# Mutations in a nanobody designed against a PPOX class oxidoreductase

The target was a PPOX class F420-dependent oxidoreductase from an unclassified Streptomyces.

Target sequence: MAAGRRHRRARTVFLGGGPFDRRNFATVATLNRDGGPQTSVVWIAREGDTVLFSTTAGRQKARNLARDPRVSLTVFDTANPYRSVDIRGTVELLDDPERSLPRTLSQKYLGEDPPAEPEEVLRLIVRVTPRKVTGFSV

Starting nanobody, numbered sequentially along the chain: QVQLVESGGGLVQPGGSLRLSCVASGFTGGDYFMNWFRQAPGKEREFVAGVRARYNTPYYADSVKGRFTVSRDDAKNTVYLQMNSLKPEDTGVYYCKRIDIYTLETLWGQGTQVTVSS

This is the structural model for those sequences.
Amino acid sequence: MAAGRRHRRARTVFLGGGPFDRRNFATVATLNRDGGPQTSVVWIAREGDTVLFSTTAGRQKARNLARDPRVSLTVFDTANPYRSVDIRGTVELLDDPERSLPRTLSQKYLGEDPPAEPEEVLRLIVRVTPRKVTGFSV
Amino acid sequence: QVQLVESGGGLVQPGGSLRLSCVASGFTGGDYFMNWFRQAPGKEREFVAGVRARYNTPYYADSVKGRFTVSRDDAKNTVYLQMNSLKPEDTGVYYCKRIDIYTLETLWGQGTQVTVSS
Repeated sequence: MAAGRRHRRARTVFLGGGPFDRRNFATVATLNRDGGPQTSVVWIAREGDTVLFSTTAGRQKARNLARDPRVSLTVFDTANPYRSVDIRGTVELLDDPERSLPRTLSQKYLGEDPPAEPEEVLRLIVRVTPRKVTGFSV
Repeated sequence: QVQLVESGGGLVQPGGSLRLSCVASGFTGGDYFMNWFRQAPGKEREFVAGVRARYNTPYYADSVKGRFTVSRDDAKNTVYLQMNSLKPEDTGVYYCKRIDIYTLETLWGQGTQVTVSS
């Protein structure tokens, strides 16, 4: 496969061995009420053809996604930053009452369980369904 | 003005069944998660089962999968928990919790007692 940006075939890179499978940080963009972008950095896990990240309900990204499910994500490989994947997609918010995703992500990124959170902290799973995927590899 | 009221608890023998109801009042439609939690004496509340109202997509704790079923009656603003094959470890106070998906605000009910003993 020739290196470079590809719209239709980046799913293969995304699904296996790509930047989303390693301990890379993703930048996520959501839309504020006025249409302006909001960005933040998240830990990610892949689930089949989707990407998951965790948020608490009080964060701006959570409020944005509750109102407008459009999302954009980018991740690059810190070992080779010219290897990156960009996703435009839509979000489904899922309840995480057992806080399973923070545990999965903390084990992936830190090798340990996360600190306990008070009962009133509402954790959500953000499931991103890709609609357009762009890759870059040199 | 808004509230959640659980009902349907009681005493039942192991292997029996109960159906709990969570009636929501003061709400005007919308999309939400409705969760059941339970609390045994001296323990923290634990998640049991839930549903996202809009898609009627249920989700379950591993300990109840295959035995409990969540369902809804939108005309009555009610979410049900059908509990089959009950075990003594299912004993506790069962609470419903509503999470409004647009505002992300939560509300708890007052609880209904379920006791499973021979």

All structures and effects on binding were computed, not measured.

## The CDRs along the target's Leu93–Asp95 strand and neighboring helix

The first mutant combined Phe33→Ser in CDR1 with Leu104→Phe in CDR3. Predicted binding was greatly reduced, and no reliable pose emerged. Phe33 had rested on target Leu94 and Asp95, and Leu104 among target Ala57, Ala62, Ala66 and Leu124. Lost packing at the first site or crowding at the second could have been responsible.

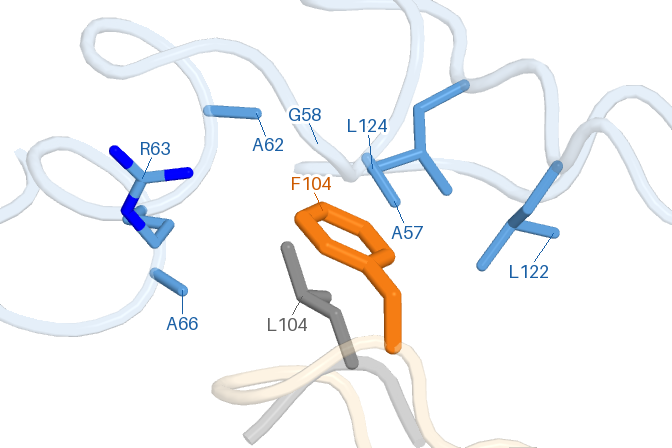
Leu104→Phe overlaid on the earlier pose near target Ala57, Ala62, Ala66 and Leu124, with the old side chain gray, the new one orange and target residues blue. The close-ups each come from a single predicted structure, whose polar contacts are dashed; the text goes by what most predictions agree on, which may be fewer bonds.

With Tyr59→Val, Ile99→Phe and Tyr102→Asp, predicted affinity fell. Phe99 reached target Leu124 as well as Leu122, but Val59 lost the tyrosine's contact with target Asp95, and Asp102 no longer lay against target Arg67. The losses may have outweighed the added packing.

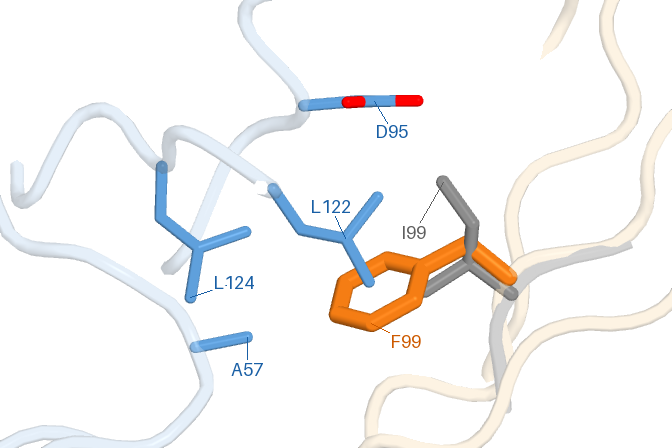
Ile99→Phe with target Ala57, Asp95, Leu122 and Leu124.

Phe33→Asp, Arg52→Thr and Tyr102→Met sharply reduced predicted binding and left the complex unresolved. Both aromatic rings had packed against the target, and Arg52 in CDR2 had hydrogen-bonded to the backbone of target Leu93, which threonine was probably too short to reach.

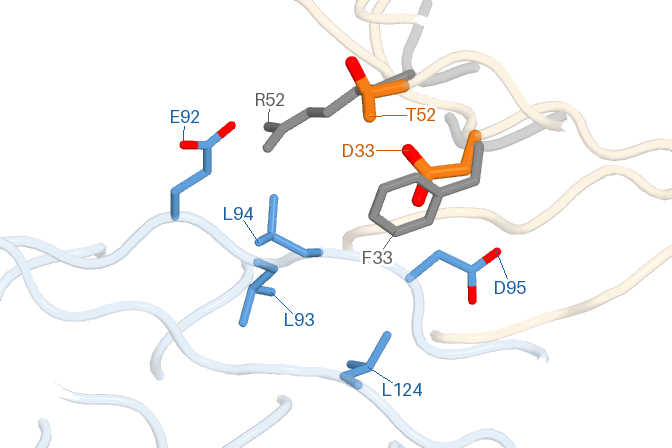
Phe33→Asp and Arg52→Thr overlaid on the earlier pose, beside target Glu92 to Asp95.

For Pro58→Thr with Ile101→Leu, predicted affinity rose, and this mutant became the current lead. Ile101 had only grazed target Ala66, and neither new residue held a steady contact, so the contacts did not explain the gain.

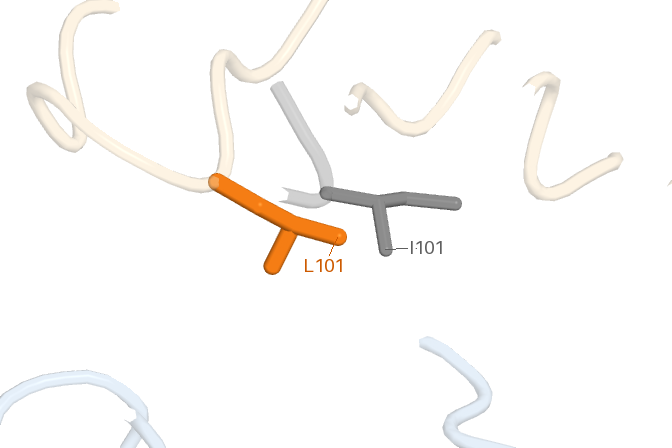
Ile101→Leu, with no target residue near enough to be drawn.

Phe33→Asn with Thr57→Ala caused a large fall in predicted affinity, with no dependable pose. In the current lead, Phe33 had covered target Leu93, Leu94, Asp95 and Leu124, while Thr57 had touched target Leu94. Shrinking both probably left this largely nonpolar strand poorly covered.

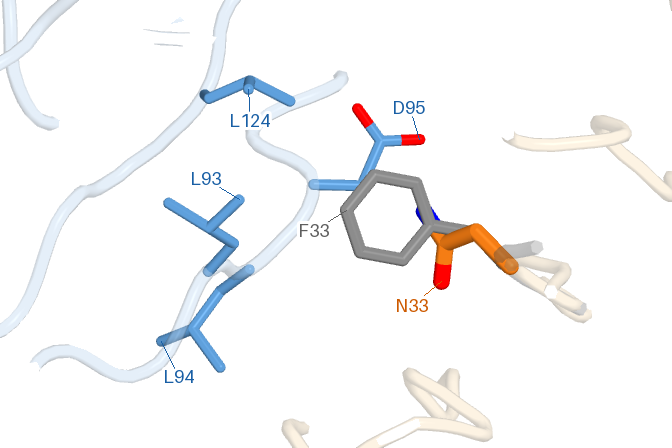
Phe33→Asn overlaid on the earlier pose, with target Leu93, Leu94, Asp95 and Leu124.

Predicted binding was reduced by Asp31→Phe with Arg52→Met. Phe31 gained packing on target Ala66 and Leu93. However, Arg52 had been donating a hydrogen bond to the backbone of target Ala66, which a methionine side chain cannot do, and Met52 only brushed target Leu93.

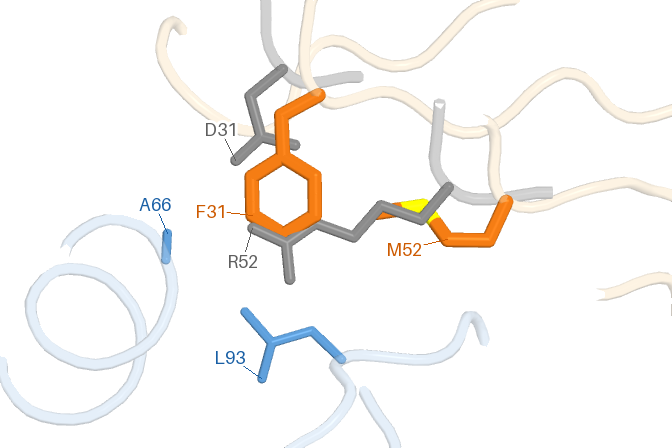
Arg52→Met and Asp31→Phe with target Ala66 and Leu93.

Gly30→Ser, Phe33→Thr and Tyr102→Lys improved predicted binding, and all were carried forward. The pose shifted, and Thr33 hydrogen-bonded to target Asp95 in place of the ring's broad packing. Arg52 left target Ala66 to form a salt bridge with target Glu92 and a hydrogen bond to the Leu93 backbone. Ser30 and Lys102 made little or no contact, so the new polar pairings were a plausible source of the gain, although no mutation was isolated.

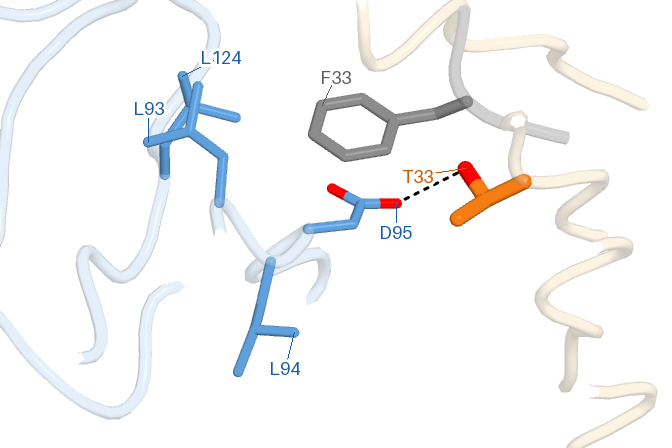
Phe33→Thr with target Leu93, Leu94, Asp95 and Leu124.

Predicted affinity fell steeply with Thr33→Ser, Arg52→Leu and Lys97→Ala, and the nanobody could not be placed with confidence. Serine retained a hydroxyl, and Lys97 had only skimmed target Leu122. The clearest chemical loss was at position 52, where leucine could supply neither the salt bridge nor the backbone hydrogen bond.

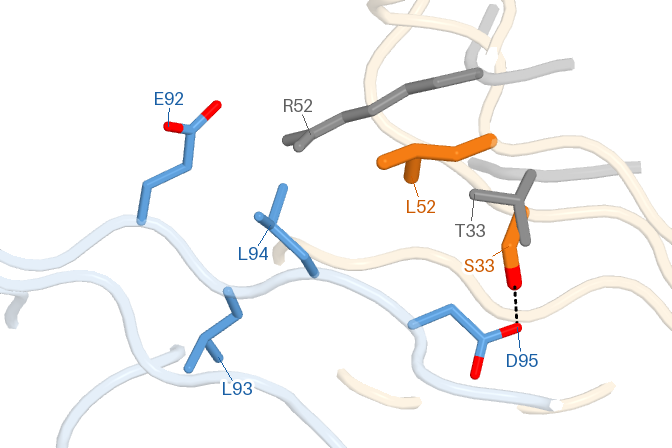
Arg52→Leu and Thr33→Ser with target Glu92 to Asp95.

## CDR3 and CDR2 around target Asp95 and Leu122

Tyr59→Phe, Leu101→Met and Lys102→Gln left predicted binding essentially unchanged and were not retained. Met101 packed on target Leu93 and Leu94, whereas leucine had made only glancing contacts. This may have offset the loss of the Thr33 hydrogen bond and of the bonds from Arg52 and Tyr55 to target Glu92.

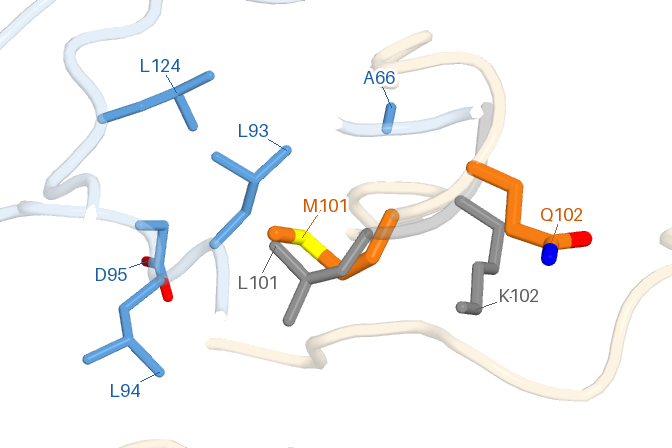
Leu101→Met and Lys102→Gln with target Ala66, Leu93 and Leu94.

With Leu101→Ile and Thr106→Gly, predicted binding was greatly reduced. Ile101 lost light contacts with target Asp95 and Leu124, and Gly106 lost one with target Leu122. These changes seemed too small to explain the drop; isoleucine's β-branching or glycine's flexibility may have disturbed CDR3.

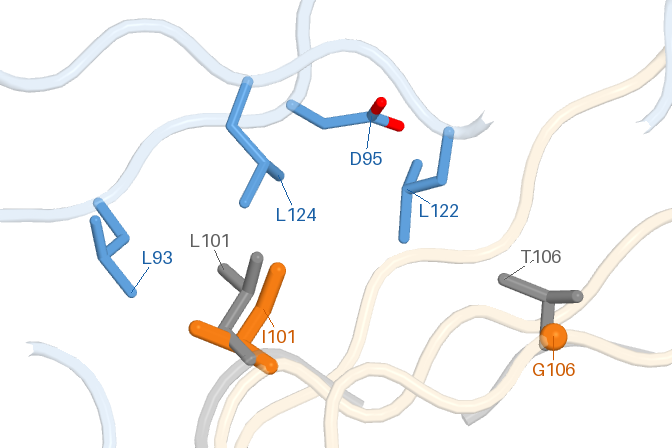
Leu101→Ile and Thr106→Gly with target Leu93, Asp95, Leu122 and Leu124.

The mutant carrying Arg52→Gly, Ile99→Phe and Leu104→Ile showed a large fall in predicted affinity and had no reliable pose. It removed the arginine's bonds to target Glu92 and Leu93, enlarged the residue facing target Asp95 and Leu122, and reshaped the one set among the target alanines. Any of these could have contributed.

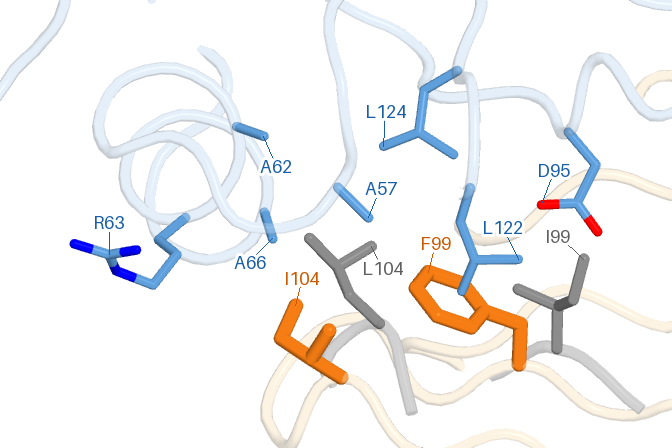
Leu104→Ile and Ile99→Phe with target Ala57, Ala62, Ala66, Asp95 and Leu122.

After Thr33→Asp, Tyr55→Lys and Ile99→Leu, predicted affinity was about the same, and the current lead stood. Asp33 brought a like charge close to target Asp95, Lys55 lost the hydrogen bond to target Glu92, and Leu99 lost target Leu122. Arg52 moved to pack on target Leu94 and hydrogen-bond to the Asp95 backbone, perhaps compensating.

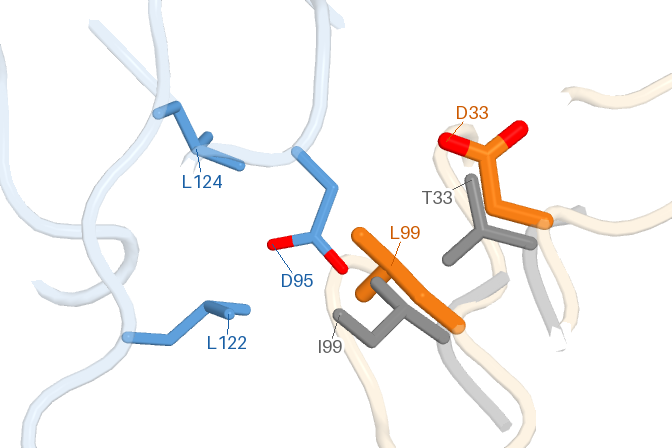
Ile99→Leu and Thr33→Asp with target Asp95, Leu122 and Leu124.

Tyr59→Val, Ile99→Tyr and Lys102→Trp reduced predicted binding severely, and no credible pose was found. Tyr59 and Lys102 had touched the target only lightly, whereas Ile99 had sat against target Asp95 and Leu122. A bulky, hydroxyl-bearing ring may have fitted poorly there.

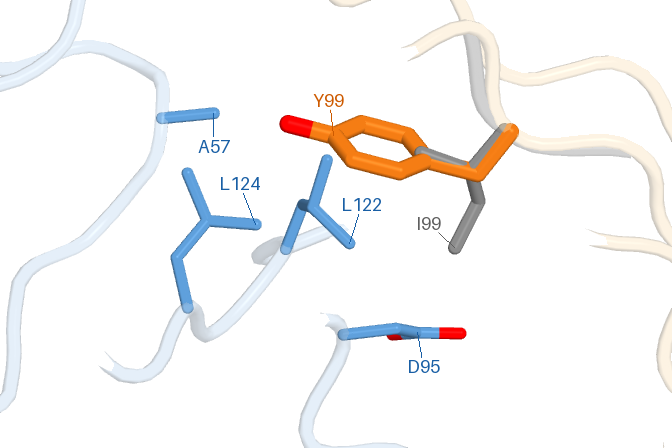
Ile99→Tyr overlaid on the earlier pose, with target Ala57, Asp95, Leu122 and Leu124.

Predicted binding was improved by Gly29→Val, Ala53→Pro and Tyr55→Lys, which together gave the next current lead. None of the new residues held a target contact, and the Tyr55 hydrogen bond to target Glu92 disappeared. Arg52 now packed on target Leu94 and formed its salt bridge with Asp95 instead of Glu92. Tyr59 replaced Thr33 and Asn35 as the hydrogen-bond partner of target Asp95. The benefit was probably indirect, perhaps through altered loop shape.

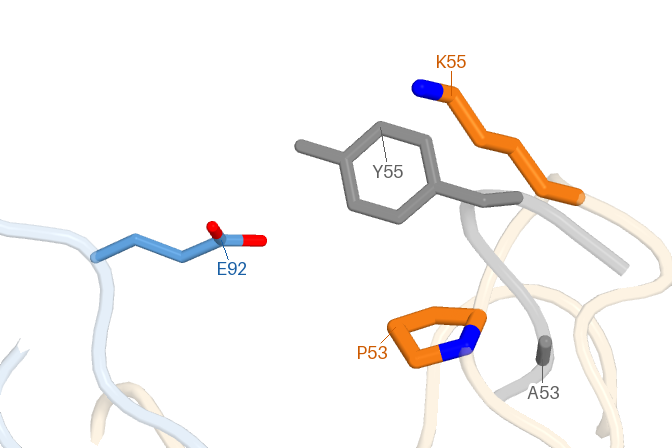
Tyr55→Lys and Ala53→Pro with target Glu92.

Combining Tyr59→Leu, Ile99→Leu and Thr106→Ala lowered predicted affinity. Leu99 preserved packing on target Asp95 and Leu122. Leu59 still met target Pro97 but, lacking a hydroxyl, lost the hydrogen bond to Asp95. Leu101 also left target Leu93, and new hydrogen bonds from Asn35 and Glu44 apparently did not make up the difference.

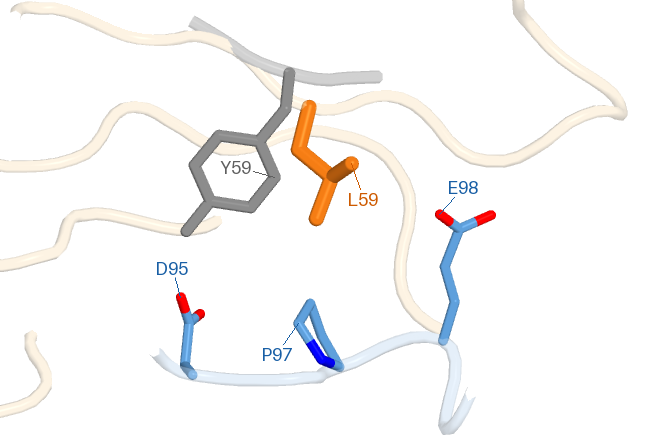
Tyr59→Leu with target Asp95, Pro97 and Glu98.

## Binder positions 52 and 104 and their surroundings

Asn35→Ile, Arg52→Phe and Leu101→Glu greatly reduced predicted binding, leaving no trustworthy pose. Phenylalanine could not replace the salt bridge to target Asp95, and glutamate put a charge where Leu101 had packed on target Leu93. Both changes probably suited the strand poorly, while Asn35 had made only faint contacts.

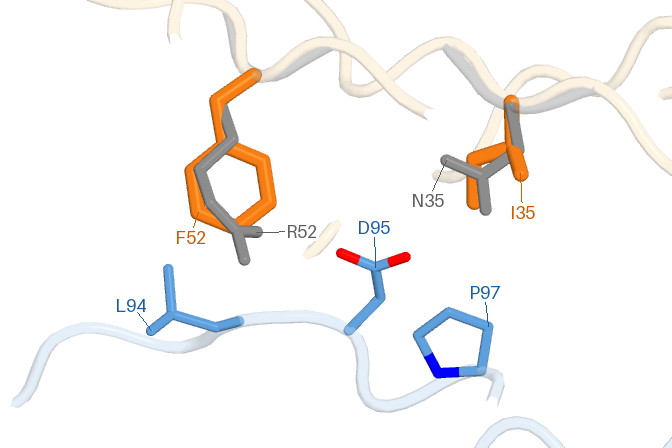
Arg52→Phe and Asn35→Ile overlaid on the earlier pose, with target Leu94, Asp95 and Pro97.

With Arg52→Gln and Leu104→Val, predicted affinity fell sharply. The shorter, neutral Gln52 lost the salt bridge and only brushed target Glu92 and Leu94. Val104 touched target Ala57 and Gly58 but no longer reached the helix residues Ala62, Arg63 and Ala66, suggesting that side-chain length mattered at both sites.

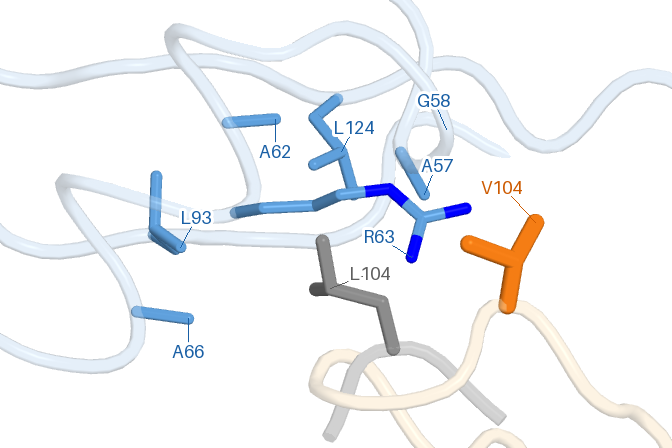
Leu104→Val with target Ala57, Gly58, Ala62, Arg63 and Ala66.

Predicted binding was reduced by Lys102→Trp, Leu104→Phe and Thr106→Trp. Trp102 packed on target Ala66 and Arg67, and Trp106 on target Glu120 and Leu122. Phe104 kept the leucine's partners and added target Leu93, Leu122 and Leu124, while Leu101 slid from target Leu93 to Leu94. The broader contact did not explain the decline, though the large rings may have strained the fit.

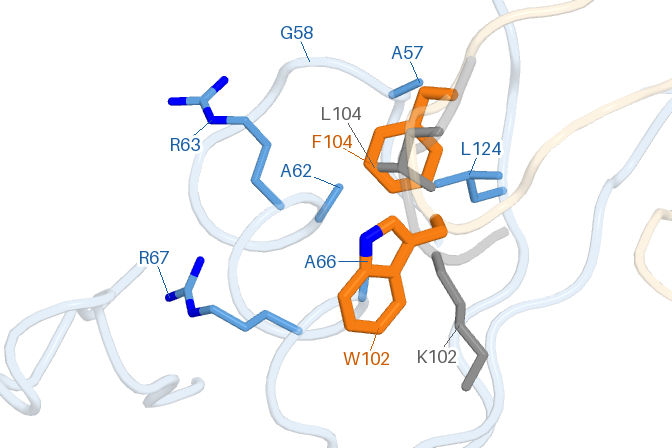
Leu104→Phe and Lys102→Trp with target Ala57, Ala62, Arg63, Ala66 and Arg67.

## The resulting interface

The best design carried Gly29→Val, Gly30→Ser, Phe33→Thr, Ala53→Pro, Tyr55→Lys, Pro58→Thr, Ile101→Leu and Tyr102→Lys. Its predicted binding was greatly improved over the starting nanobody, and its interface was modelled with confidence.

Final sequence: QVQLVESGGGLVQPGGSLRLSCVASGFTVSDYTMNWFRQAPGKEREFVAGVRPRKNTTYYADSVKGRFTVSRDDAKNTVYLQMNSLKPEDTGVYYCKRIDLKTLETLWGQGTQVTVSS

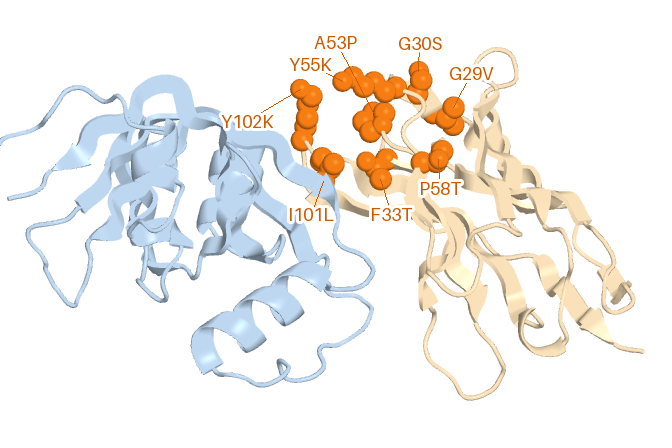
The final complex, with the target pale blue, the nanobody pale orange and side chains that differ from the start as orange spheres.

Because mutations were always combined, the preferences at single positions were inferred. Along the target strand, the predictions favored a long, positively charged Arg52, lying across target Leu94 and pairing with Asp95; every mutant that replaced it lost predicted affinity. They also favored Tyr59, whose hydroxyl bonded to target Asp95 while its ring covered Pro97, although a mutant with phenylalanine was tolerated before that bond formed. Position 33 did not need a ring, and threonine served in the best design.

In CDR3, the predictions favored medium-sized aliphatic side chains: Ile99 against target Asp95 and Leu122, Leu101 against target Leu93, and Leu104 against target Ala57, Ala62, Arg63 and Ala66. Framework Phe47 on target Pro97 and Glu98, and Arg45 on target Glu119, completed the interface but were never varied.

The predictions argued against removing Arg52, placing aromatic rings at 99 or 104, using β-branched residues at 101 or 104, putting a negative charge at 101, or replacing Tyr59 with an aliphatic residue. They did not reward bulk added for extra contact, and favored keeping this core while varying nearby loop residues.